Interviewer: The target is a glycosyltransferase from Klebsiella, with this sequence: MKVLHIAETVKGGVSTVINSLIIRNNEYNIQSFVLAPQEHAEFIKDNNVITYKRTGRNIYSFICLAIATVKNFKKIQPEVIHLHSSFAGFIVRILFATKILSTRGVKIIYTPHAFPFLMGCSAQKKKLYAKIEIFLSRYTNSIVCTSDYEYNVASQYGINKDKLTRIYNGIDFSNAAKK
The starting design, a 65-residue minibinder, is the first parent sequence, our name for the best design so far: MSKKESYYLEYILDGLAPYMTAEQIEKTFDELLKRGANYPKVKEIAKRFYKKNGNPSVAEKFLKQ

Backbone model:
């Protein structure tokens, strides 16, 4: 099984999640590919790291991520694409929604690592982010929630429970707090 | 849920189970089984984490099935 991981950044525990999955690759007969920022490649413990140019959270970097995603999706033809965090989840699912990428023959797995509507923002922004996530769930096979809180809030905002799966993540966030 | 999807979710569970409590492992296993996960594979994962986490109630539930 070929798997393409997409990460806008691997900081904040995302690299630990990806590396913990990679440990099981041989047992599951999985060949992993990881698309991540060039400066983050050293944090991935796999030889199949593919890089994109990231200068920050800006339109240029999102376009670079989108271009790299399209190129490598067509080259690899993964059976599973695993989207890490809401930025990668948004950019890549838009590529499927616009039919730049076909959903045919691929399972789309999304781990938000905290939904954008769980962030410290206005109630109006939370409602907007929830509407976006509901729309994008049409282009998602499974949404992996890493806590009961994340699952319950996603369900309360109207995300289809049939798309939600709880797979807990107790990975230490102390590195994220030091930033 | 397709076989390919459930297989990948089982892989996620197996990779992340070292970071879970026994209660969290049980909840995730129950969810995956309801969604059509492979029972022998889930049982194998539970057996591995029974020894590591030292929680016989979690493993007993899955080993008796």
């Amino acid at each position: 099984m070929k798997v393409l991981h997409i990460a806008e950044t691997v900081k904040g525990g995302v690299s630990t999640v990806i590396n913990s999955l990679i440990i099981r690759n041989n047992e599951y007969n999985i060949q992993s590919f990881v698309l991540a920022p060039q400066e983050h490649a050293e944090f991935i413990k796999d030889n199949n790291v593919i890089t994109y140019k990231r200068t920050g959270r800006n339109i240029y970097s999102f376009i670079c991520l989108a271009i790299a995603t399209v190129k490598n999706f067509k080259k690899i033809q993964p059976e599973v694409i695993h989207l890490h965090s809401s930025f990668a989840g948004f950019i890549v699912r838009i590529l499927f929604a616009t039919k730049i990428l076909s959903t045919r023959g691929v399972k789309i797995i999304y781990t938000p690592h905290a939904f954008p509507f769980l962030m410290g923002c206005s109630a109006q922004k939370k409602k907007l982010y929830a509407k976006i996530e509901i729309f994008l769930s049409r282009y998602t096979n499974s949404i992996v929630c890493t806590s009961d809180y994340e699952y319950n809030v996603a369900s309360q905002y109207g995300i289809n429970k049939d798309k939600l799966t709880r797979i807990y993540n107790g990975i230490d966030f102390s590195n994220a707090a030091k930033k | 849920m397709s076989k390919k999807e459930s297989y990948y979710l089982e892989y996620i569970l197996d990779g992340l189970a070292p970071y879970m409590t026994a209660e969290q492992i049980e909840k995730t296993f129950d969810e995956l089984l309801k969604r059509g996960a492979n029972y022998p594979k889930v049982k194998e994962i539970a057996k591995r984490f029974y020894k590591k986490n030292g929680n016989p109630s979690v493993a007993e539930k899955f080993l008796k099935q």
Nothing here has been tested in a laboratory; the structures and every effect on binding are a model's predictions. Take Ser2→Val, Glu5→Gln and Arg35→Leu together. Up, down, or flat: predicted binding after these swaps?

Designer: Down, and by a large predicted margin. Arg35, on the binder's second helix, hydrogen-bonds to the target's Ser142 and Thr165 and to the backbone of Asp162 and Leu164. Leu35 only packs against Thr165. On helix 1, Gln5 stays against Asn141 but trades a hydrogen bond with Ser142 for one to Asn141's backbone. Ser2 has only a faint contact with Lys107, and Val2 has none. Leucine's side chain can't hydrogen-bond, which is probably costly, though three swaps came together. The parent sequence stays.

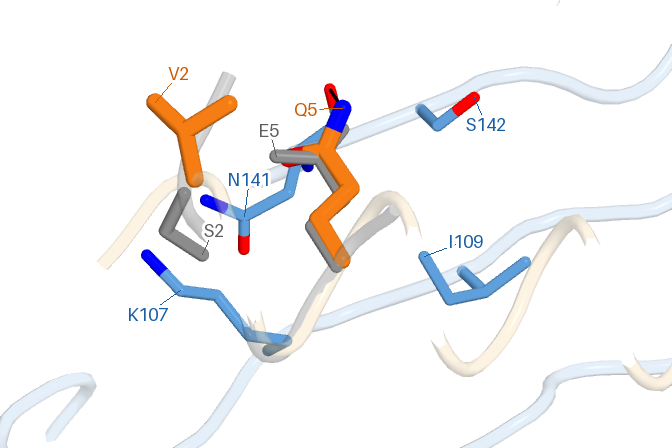
Glu5→Gln and Ser2→Val near target residues Lys107, Ile109, Asn141 and Ser142, with the old side chains gray, the new ones orange and the target's residues blue. Here and below, any dashes link polar atoms that lie close in one sampled model; the description keeps to bonds found in a majority of the models.

Interviewer: Next, Tyr7→Phe, Leu16→Gln and Arg35→Lys. Is this variant predicted to be a stronger or weaker binder than the parent sequence?

Designer: Neither; it is predicted to be about on par. Phe7, on helix 1, keeps its packing on the target's Met1 and Tyr28 and adds Ile30, but loses a hydrogen bond to Tyr28's backbone. Gln16, at the end of that helix, leaves Val17 and Leu21 for Ile167 and Asn169. Lys35 keeps the hydrogen bonds to the backbone of Asp162 and Leu164, but not those to Ser142 and Thr165. Lysine, like arginine, is positive and can hydrogen-bond, which may be why it serves here. Nothing is carried forward.

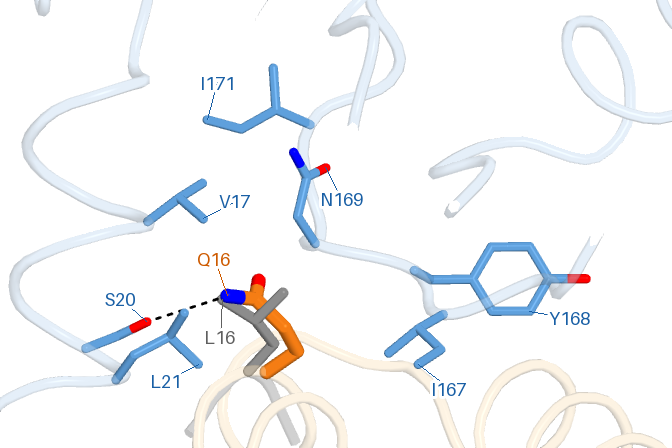
Leu16→Gln, with target residues Val17, Leu21, Ile167 and Asn169 among those drawn.

Interviewer: Now Ile12→Glu, Tyr19→Thr and Met20→Trp. Is that variant a stronger binder, by prediction?

Designer: No, it's predicted to be far weaker. In the parent sequence, Ile12 sits mid-helix against the target's Leu21, His82 and Ile167. In the loop that follows, Tyr19 hydrogen-bonds to Ser20 and packs on Gly170 and Ile171, while Met20 covers Ile167 and Tyr168. The model can't place the variant with confidence, so there are no new contacts to read. Glu12 would bring a charge to a largely nonpolar spot, a likely problem, but the swaps aren't separated. The parent sequence stays.

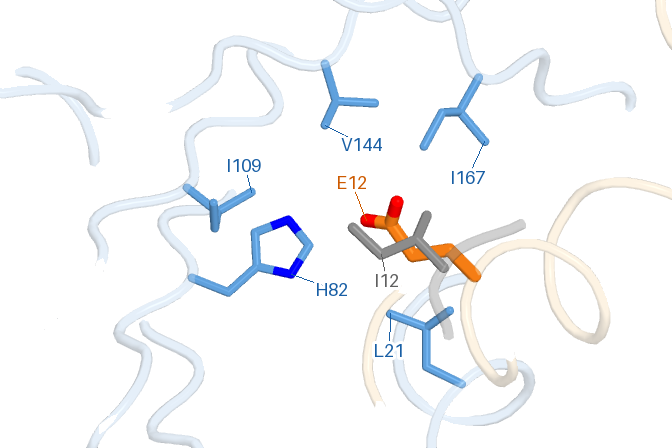
Ile12→Glu laid onto the parent's pose, near target residues Leu21, His82, Ile109, Val144 and Ile167.

Interviewer: Here's a statement: Ser2→Gly, Met20→Phe and Gln24→Arg together would impair recognition of the target. True?

Designer: True, recognition is predicted to be impaired. Yet Phe20 keeps Met20's contacts with the target's Ile167 and Tyr168 and adds Asn169. Arg24, on helix 2, still packs on Tyr168, as Gln24 does. Gly2 loses only a faint touch on Lys107. Elsewhere, Leu16 lets go of Leu21 while Tyr19 gains Thr16. These contacts don't explain the drop. The parent sequence is unchanged.

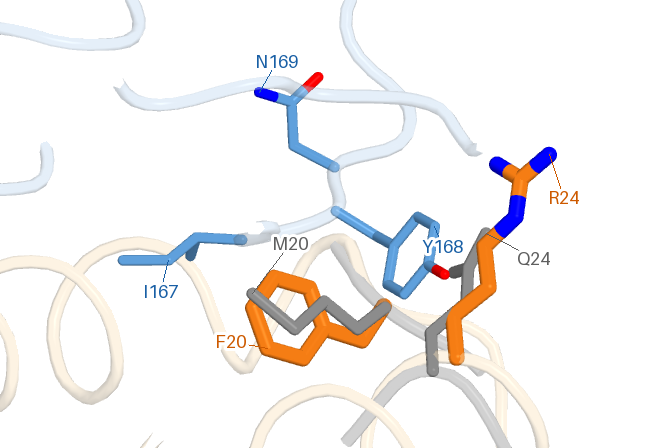
Met20→Phe and Gln24→Arg beside target residues Ile167, Tyr168 and Asn169.

Interviewer: Lys4→Tyr, Gln24→Met and Lys41→Ile. Up, down, or flat?

Designer: Down, the model predicts. Lys4, near the start of helix 1, forms a salt bridge with the target's Glu79 and packs on Met1 and Lys107. Tyr4 still packs on Met1 and Glu79, but the salt bridge and the Lys107 contact go. Met24 holds Tyr168 and adds Asn169. On helix 3, Ile41 loses Lys41's salt bridge with Glu27 and its packing on Tyr28. Tyrosine has no positive charge to pair with Glu79, a possible cost, though this variant can't isolate it. The parent sequence stays.

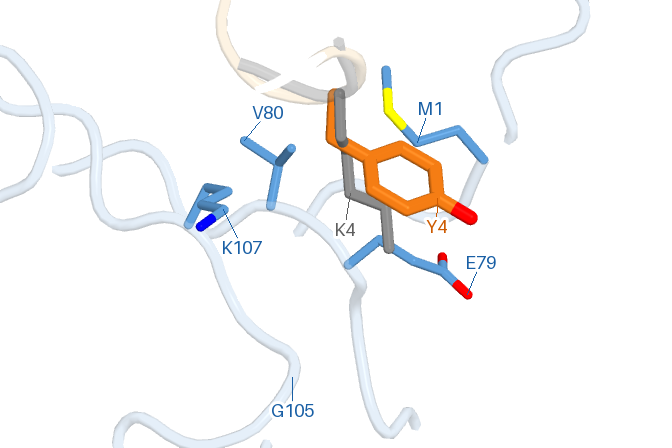
Lys4→Tyr, with target residues Met1, Glu79, Val80, Gly105 and Lys107.

Interviewer: Then Tyr11→Trp, Asp14→His and Thr28→Glu. Stronger or weaker than the parent sequence?

Designer: Weaker, and far weaker, by prediction. Tyr11 is a busy helix 1 residue: it hydrogen-bonds to the target's Asn25 and to Leu21's backbone, and packs on Leu21, Arg24, Tyr28 and Ile30. Asp14, one turn on, has a salt bridge with Arg24 and a hydrogen bond to Tyr28. Thr28, on helix 2, hydrogen-bonds to Arg166's backbone and packs on Ile167. The variant's placement is too uncertain to show what replaces them. Tryptophan is bulkier than tyrosine and may not fit, but that is a guess among three swaps. None is kept.

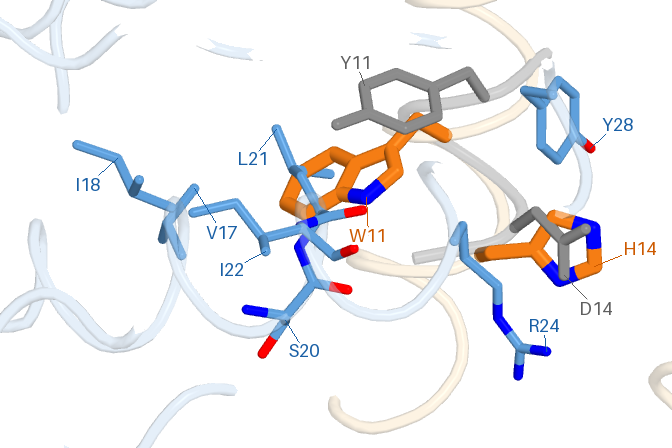
Tyr11→Trp and Asp14→His laid onto the parent's pose, with target residues Leu21, Arg24 and Tyr28 among those drawn.

Interviewer: Tyr7→Phe and Arg35→Lys again, this time with Tyr39→Lys. Is the variant a stronger binder?

Designer: Yes, it's predicted to be stronger. Phe7 again trades the hydrogen bond to Tyr28's backbone for added packing on the target's Ile30. Lys35 again keeps its hydrogen bonds to the backbone of Asp162 and Leu164 and packs on Thr165. Residue 39, on helix 3, has no steady target contact before or after, so the contacts don't explain the gain. Nor can we say which swap earns it. All three carry forward into a new parent sequence.

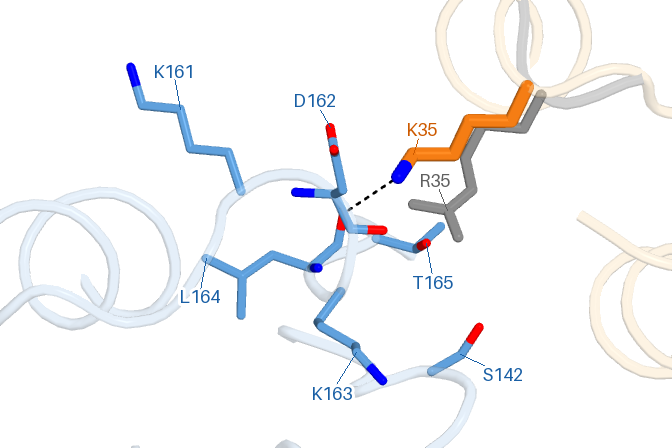
Arg35→Lys near target residues Ser142, Lys161, Asp162, Lys163, Leu164 and Thr165.

Interviewer: From that parent sequence, the statement is that Leu9→Glu, Asp14→Ser and Tyr19→Ala would impair recognition. True?

Designer: True, and the predicted loss is large. Leu9, on helix 1, packs on the target's Ser142 and Ile167. Asp14 pairs with Arg24, and Tyr19 hydrogen-bonds to Ser20 while packing on Gly170 and Ile171. Once more the model finds no trustworthy placement for the variant. Glu9 would set a charge against nonpolar Ile167, a plausible cause, though Asp14 and Tyr19 change too. The parent sequence stays.

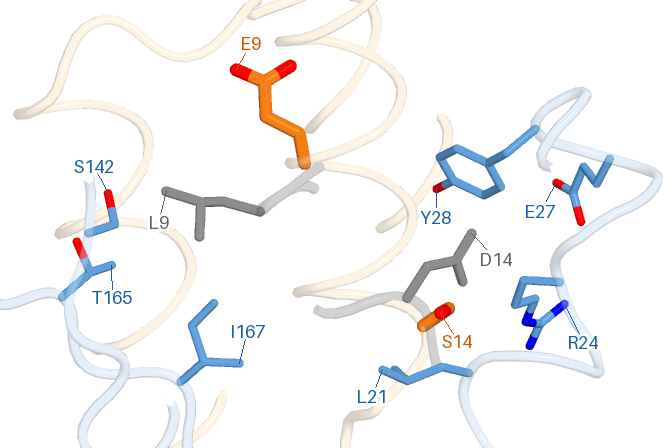
Asp14→Ser and Leu9→Glu laid onto the parent's pose, with target residues Arg24, Tyr28, Ser142 and Ile167 among those drawn.

Interviewer: Glu10→Leu, Gly15→Ala and Lys41→Ile. Up, down, or flat?

Designer: Up, by prediction. Gly15, late in helix 1, only grazes the target's Ser20, Leu21 and Arg24; Ala15 packs on Leu21. Glu10 has a slight contact with Tyr28, and Leu10 has no steady one. Ile41 again gives up the salt bridge with Glu27, so that bridge looks dispensable here. Leu9 also gains Ile109, and Leu32 gains Thr165. Alanine's small nonpolar side chain suits Leu21 and may help, but the swaps aren't isolated. All three carry forward, giving a new parent sequence.

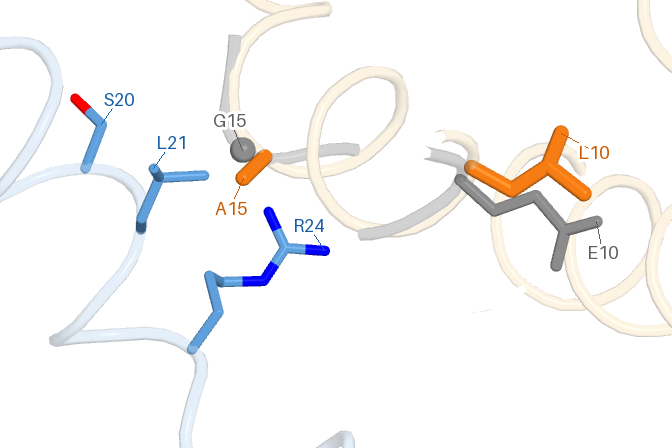
Gly15→Ala and Glu10→Leu near target residues Ser20, Leu21 and Arg24.

Interviewer: Ser6→Ile, Leu16→Gln and Asn55→Asp. Is it stronger or weaker than this parent sequence?

Designer: Weaker, the model expects. Residues 6 and 55 have no steady target contact before or after. Leu16 packs on the target's Val17; Gln16 instead hydrogen-bonds to Ser20 and packs on Ile167 and Asn169. Meanwhile Leu9 loses Ile109 and Ile167, and that lost nonpolar packing may be the cost. Gln16 also appeared in a variant predicted on par, so it can't simply be blamed. The parent sequence stays.

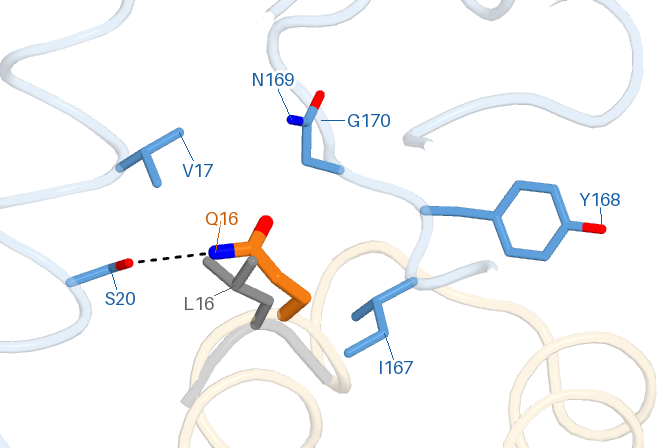
Leu16→Gln, with target residues Val17, Ser20, Ile167, Tyr168, Asn169 and Gly170.

Interviewer: Tyr11→Leu, Asp14→Glu and Ile45→Phe. A stronger binder?

Designer: No, it's predicted to bind about as well. Leu11 keeps packing on the target's Leu21, Arg24 and Tyr28, but loses Ile30 and the hydrogen bond to Leu21's backbone. Glu14 keeps the salt bridge with Arg24 and the hydrogen bond to Tyr28. Phe45, on helix 3, packs on Tyr28 as Ile45 does. Each swap preserves the main character of its side chain, nonpolar or negative, which may be why little changes. None is carried forward.

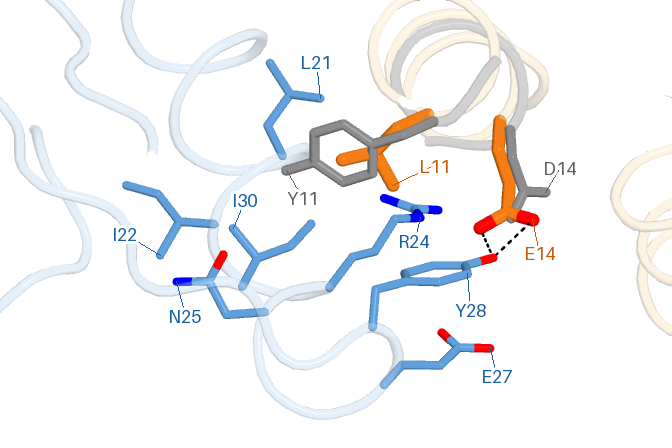
Tyr11→Leu and Asp14→Glu, with target residues Leu21, Arg24, Glu27, Tyr28 and Ile30 among those drawn.

Interviewer: The statement: Ser2→Glu, Tyr8→Ile and Ile12→Trp would impair recognition. True?

Designer: True, the prediction is impaired recognition. Tyr8, on helix 1, packs on the target's Met1, Val3, Val80, His82 and Ile109 and hydrogen-bonds to His82. Ile8 keeps only Met1, Val80 and Ile109. Trp12 holds Leu21 and Ile167 and adds His82, while Glu2 gains a salt bridge with Lys107. Those gains don't offset the losses. Isoleucine can't replace tyrosine's hydrogen bond, a likely factor but not an isolated one. The parent sequence stays.

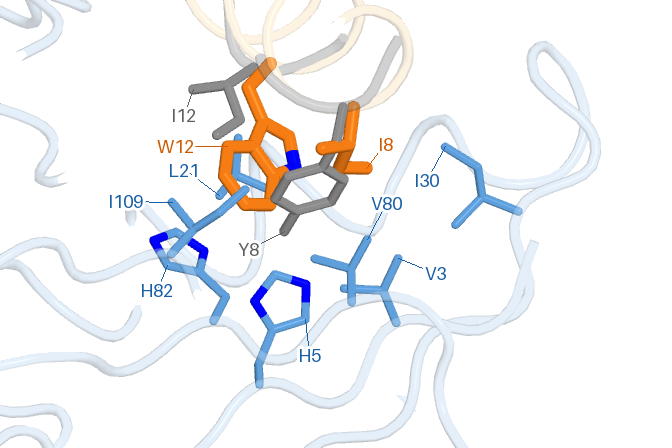
Tyr8→Ile and Ile12→Trp, with target residues Val3, Leu21, Val80, His82 and Ile109 among those drawn.

Interviewer: Tyr8→Ile returns, with Tyr19→Phe and Glu31→Thr. Up, down, or flat?

Designer: Down, again by prediction. Ile8 now packs only on the target's Val80 and Ile109. Phe19 keeps Asn169 and the backbone hydrogen bond with Gly170, but loses Ile171. Glu31, on helix 2, has a salt bridge with Arg166 and a hydrogen bond to its backbone; Thr31 scarcely reaches that residue. Lost polar contacts at 8 and 31 probably both matter, in unknown shares. Nothing is kept.

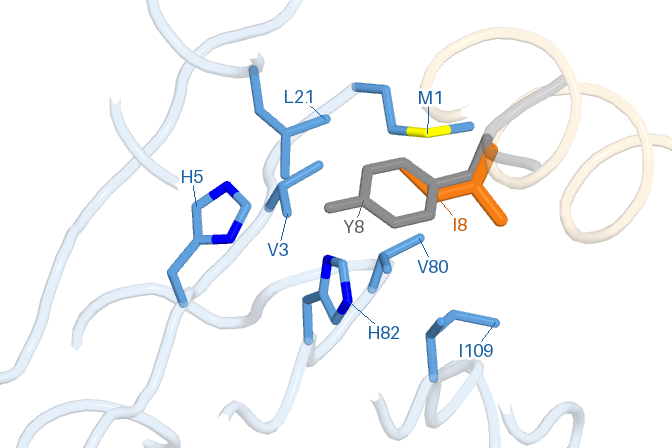
Tyr8→Ile near target residues Met1, Val3, Val80, His82 and Ile109, among others.

Interviewer: Asp14→Thr, Gln24→Ile and Glu31→His. Stronger or weaker?

Designer: Neither; predicted binding is about on par. Thr14 keeps the hydrogen bond to the target's Tyr28 but loses the salt bridge with Arg24. Ile24 still packs on Tyr168. His31 gives up the salt bridge with Arg166, yet keeps the hydrogen bond to its backbone and adds packing on Thr165. That retained hydrogen bond may be what makes histidine acceptable. The parent sequence stays.

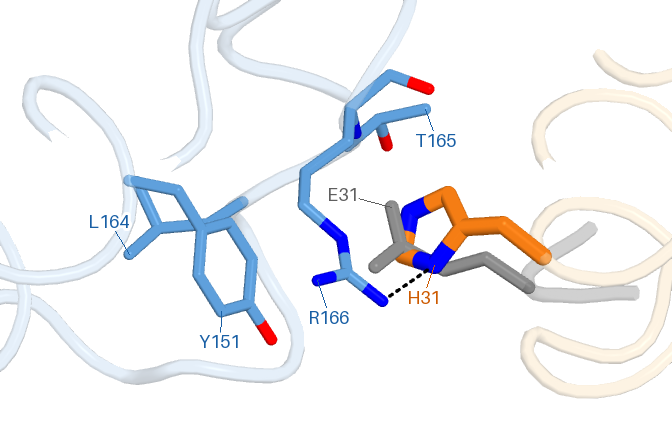
Glu31→His beside target residues Tyr151, Leu164, Thr165 and Arg166.

Interviewer: And Tyr11→Phe, Glu31→Gln and Lys52→Asp: is that a stronger binder?

Designer: No, it's predicted to bind about as well. Phe11 keeps all of Tyr11's packing on the target's Leu21, Arg24, Tyr28 and Ile30, without the hydrogen bond to Leu21's backbone. Gln31 keeps the hydrogen bond to Arg166's backbone but not the salt bridge. On helix 3, Lys52 pairs with Glu27, while Asp52 pairs with Arg24 instead. One charge pair replacing another may help keep things level. The parent sequence stays.

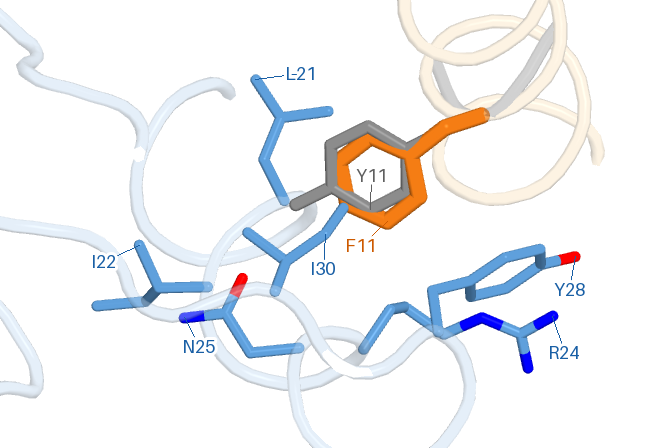
Tyr11→Phe, with target residues Leu21, Ile22, Arg24, Asn25, Tyr28 and Ile30.

Interviewer: So which design ends up best?

Designer: The parent sequence carrying Tyr7→Phe, Glu10→Leu, Gly15→Ala, Arg35→Lys, Tyr39→Lys and Lys41→Ile. It is predicted to bind better than the start: MSKKESFYLLYILDALAPYMTAEQIEKTFDELLKKGANKPIVKEIAKRFYKKNGNPSVAEKFLKQ

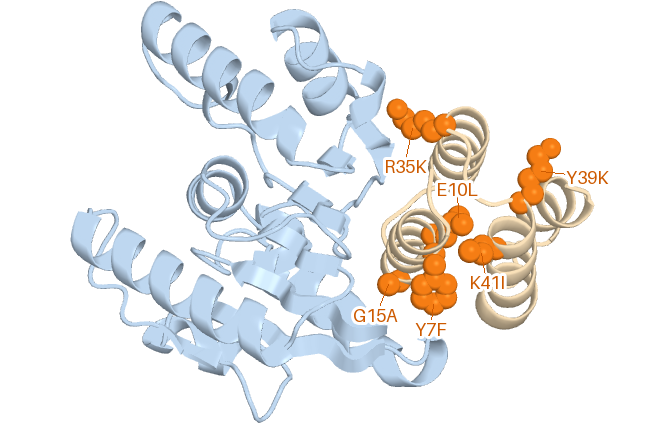
The whole complex, target pale blue and binder pale orange, with the side chains that differ from the start as orange spheres.

Interviewer: What does this target want from a binder?

Designer: The predictions favor a first helix with a mostly nonpolar face. Position 8 wants tyrosine, for packing plus the hydrogen bond to the target's His82; isoleucine appears only in weaker variants. Positions 9 and 12 suit nonpolar side chains, and acids there are best avoided. Phenylalanine works at 7, and position 11 accepts tyrosine, phenylalanine or leucine, while tryptophan is doubtful. Alanine at 15 looks favorable.

Around that face, polar partners matter. Lysine at 4 suits Glu79. An acid at 14 suits Arg24, though threonine also passes in one variant. On helix 2, position 31 wants a side chain that reaches Arg166's backbone: glutamate, glutamine or histidine rather than threonine. Position 35 wants lysine or arginine, not leucine. The salt bridge from Lys41 to Glu27 seems expendable. Since the swaps always came in threes, each of these lessons is a lean, not a proof.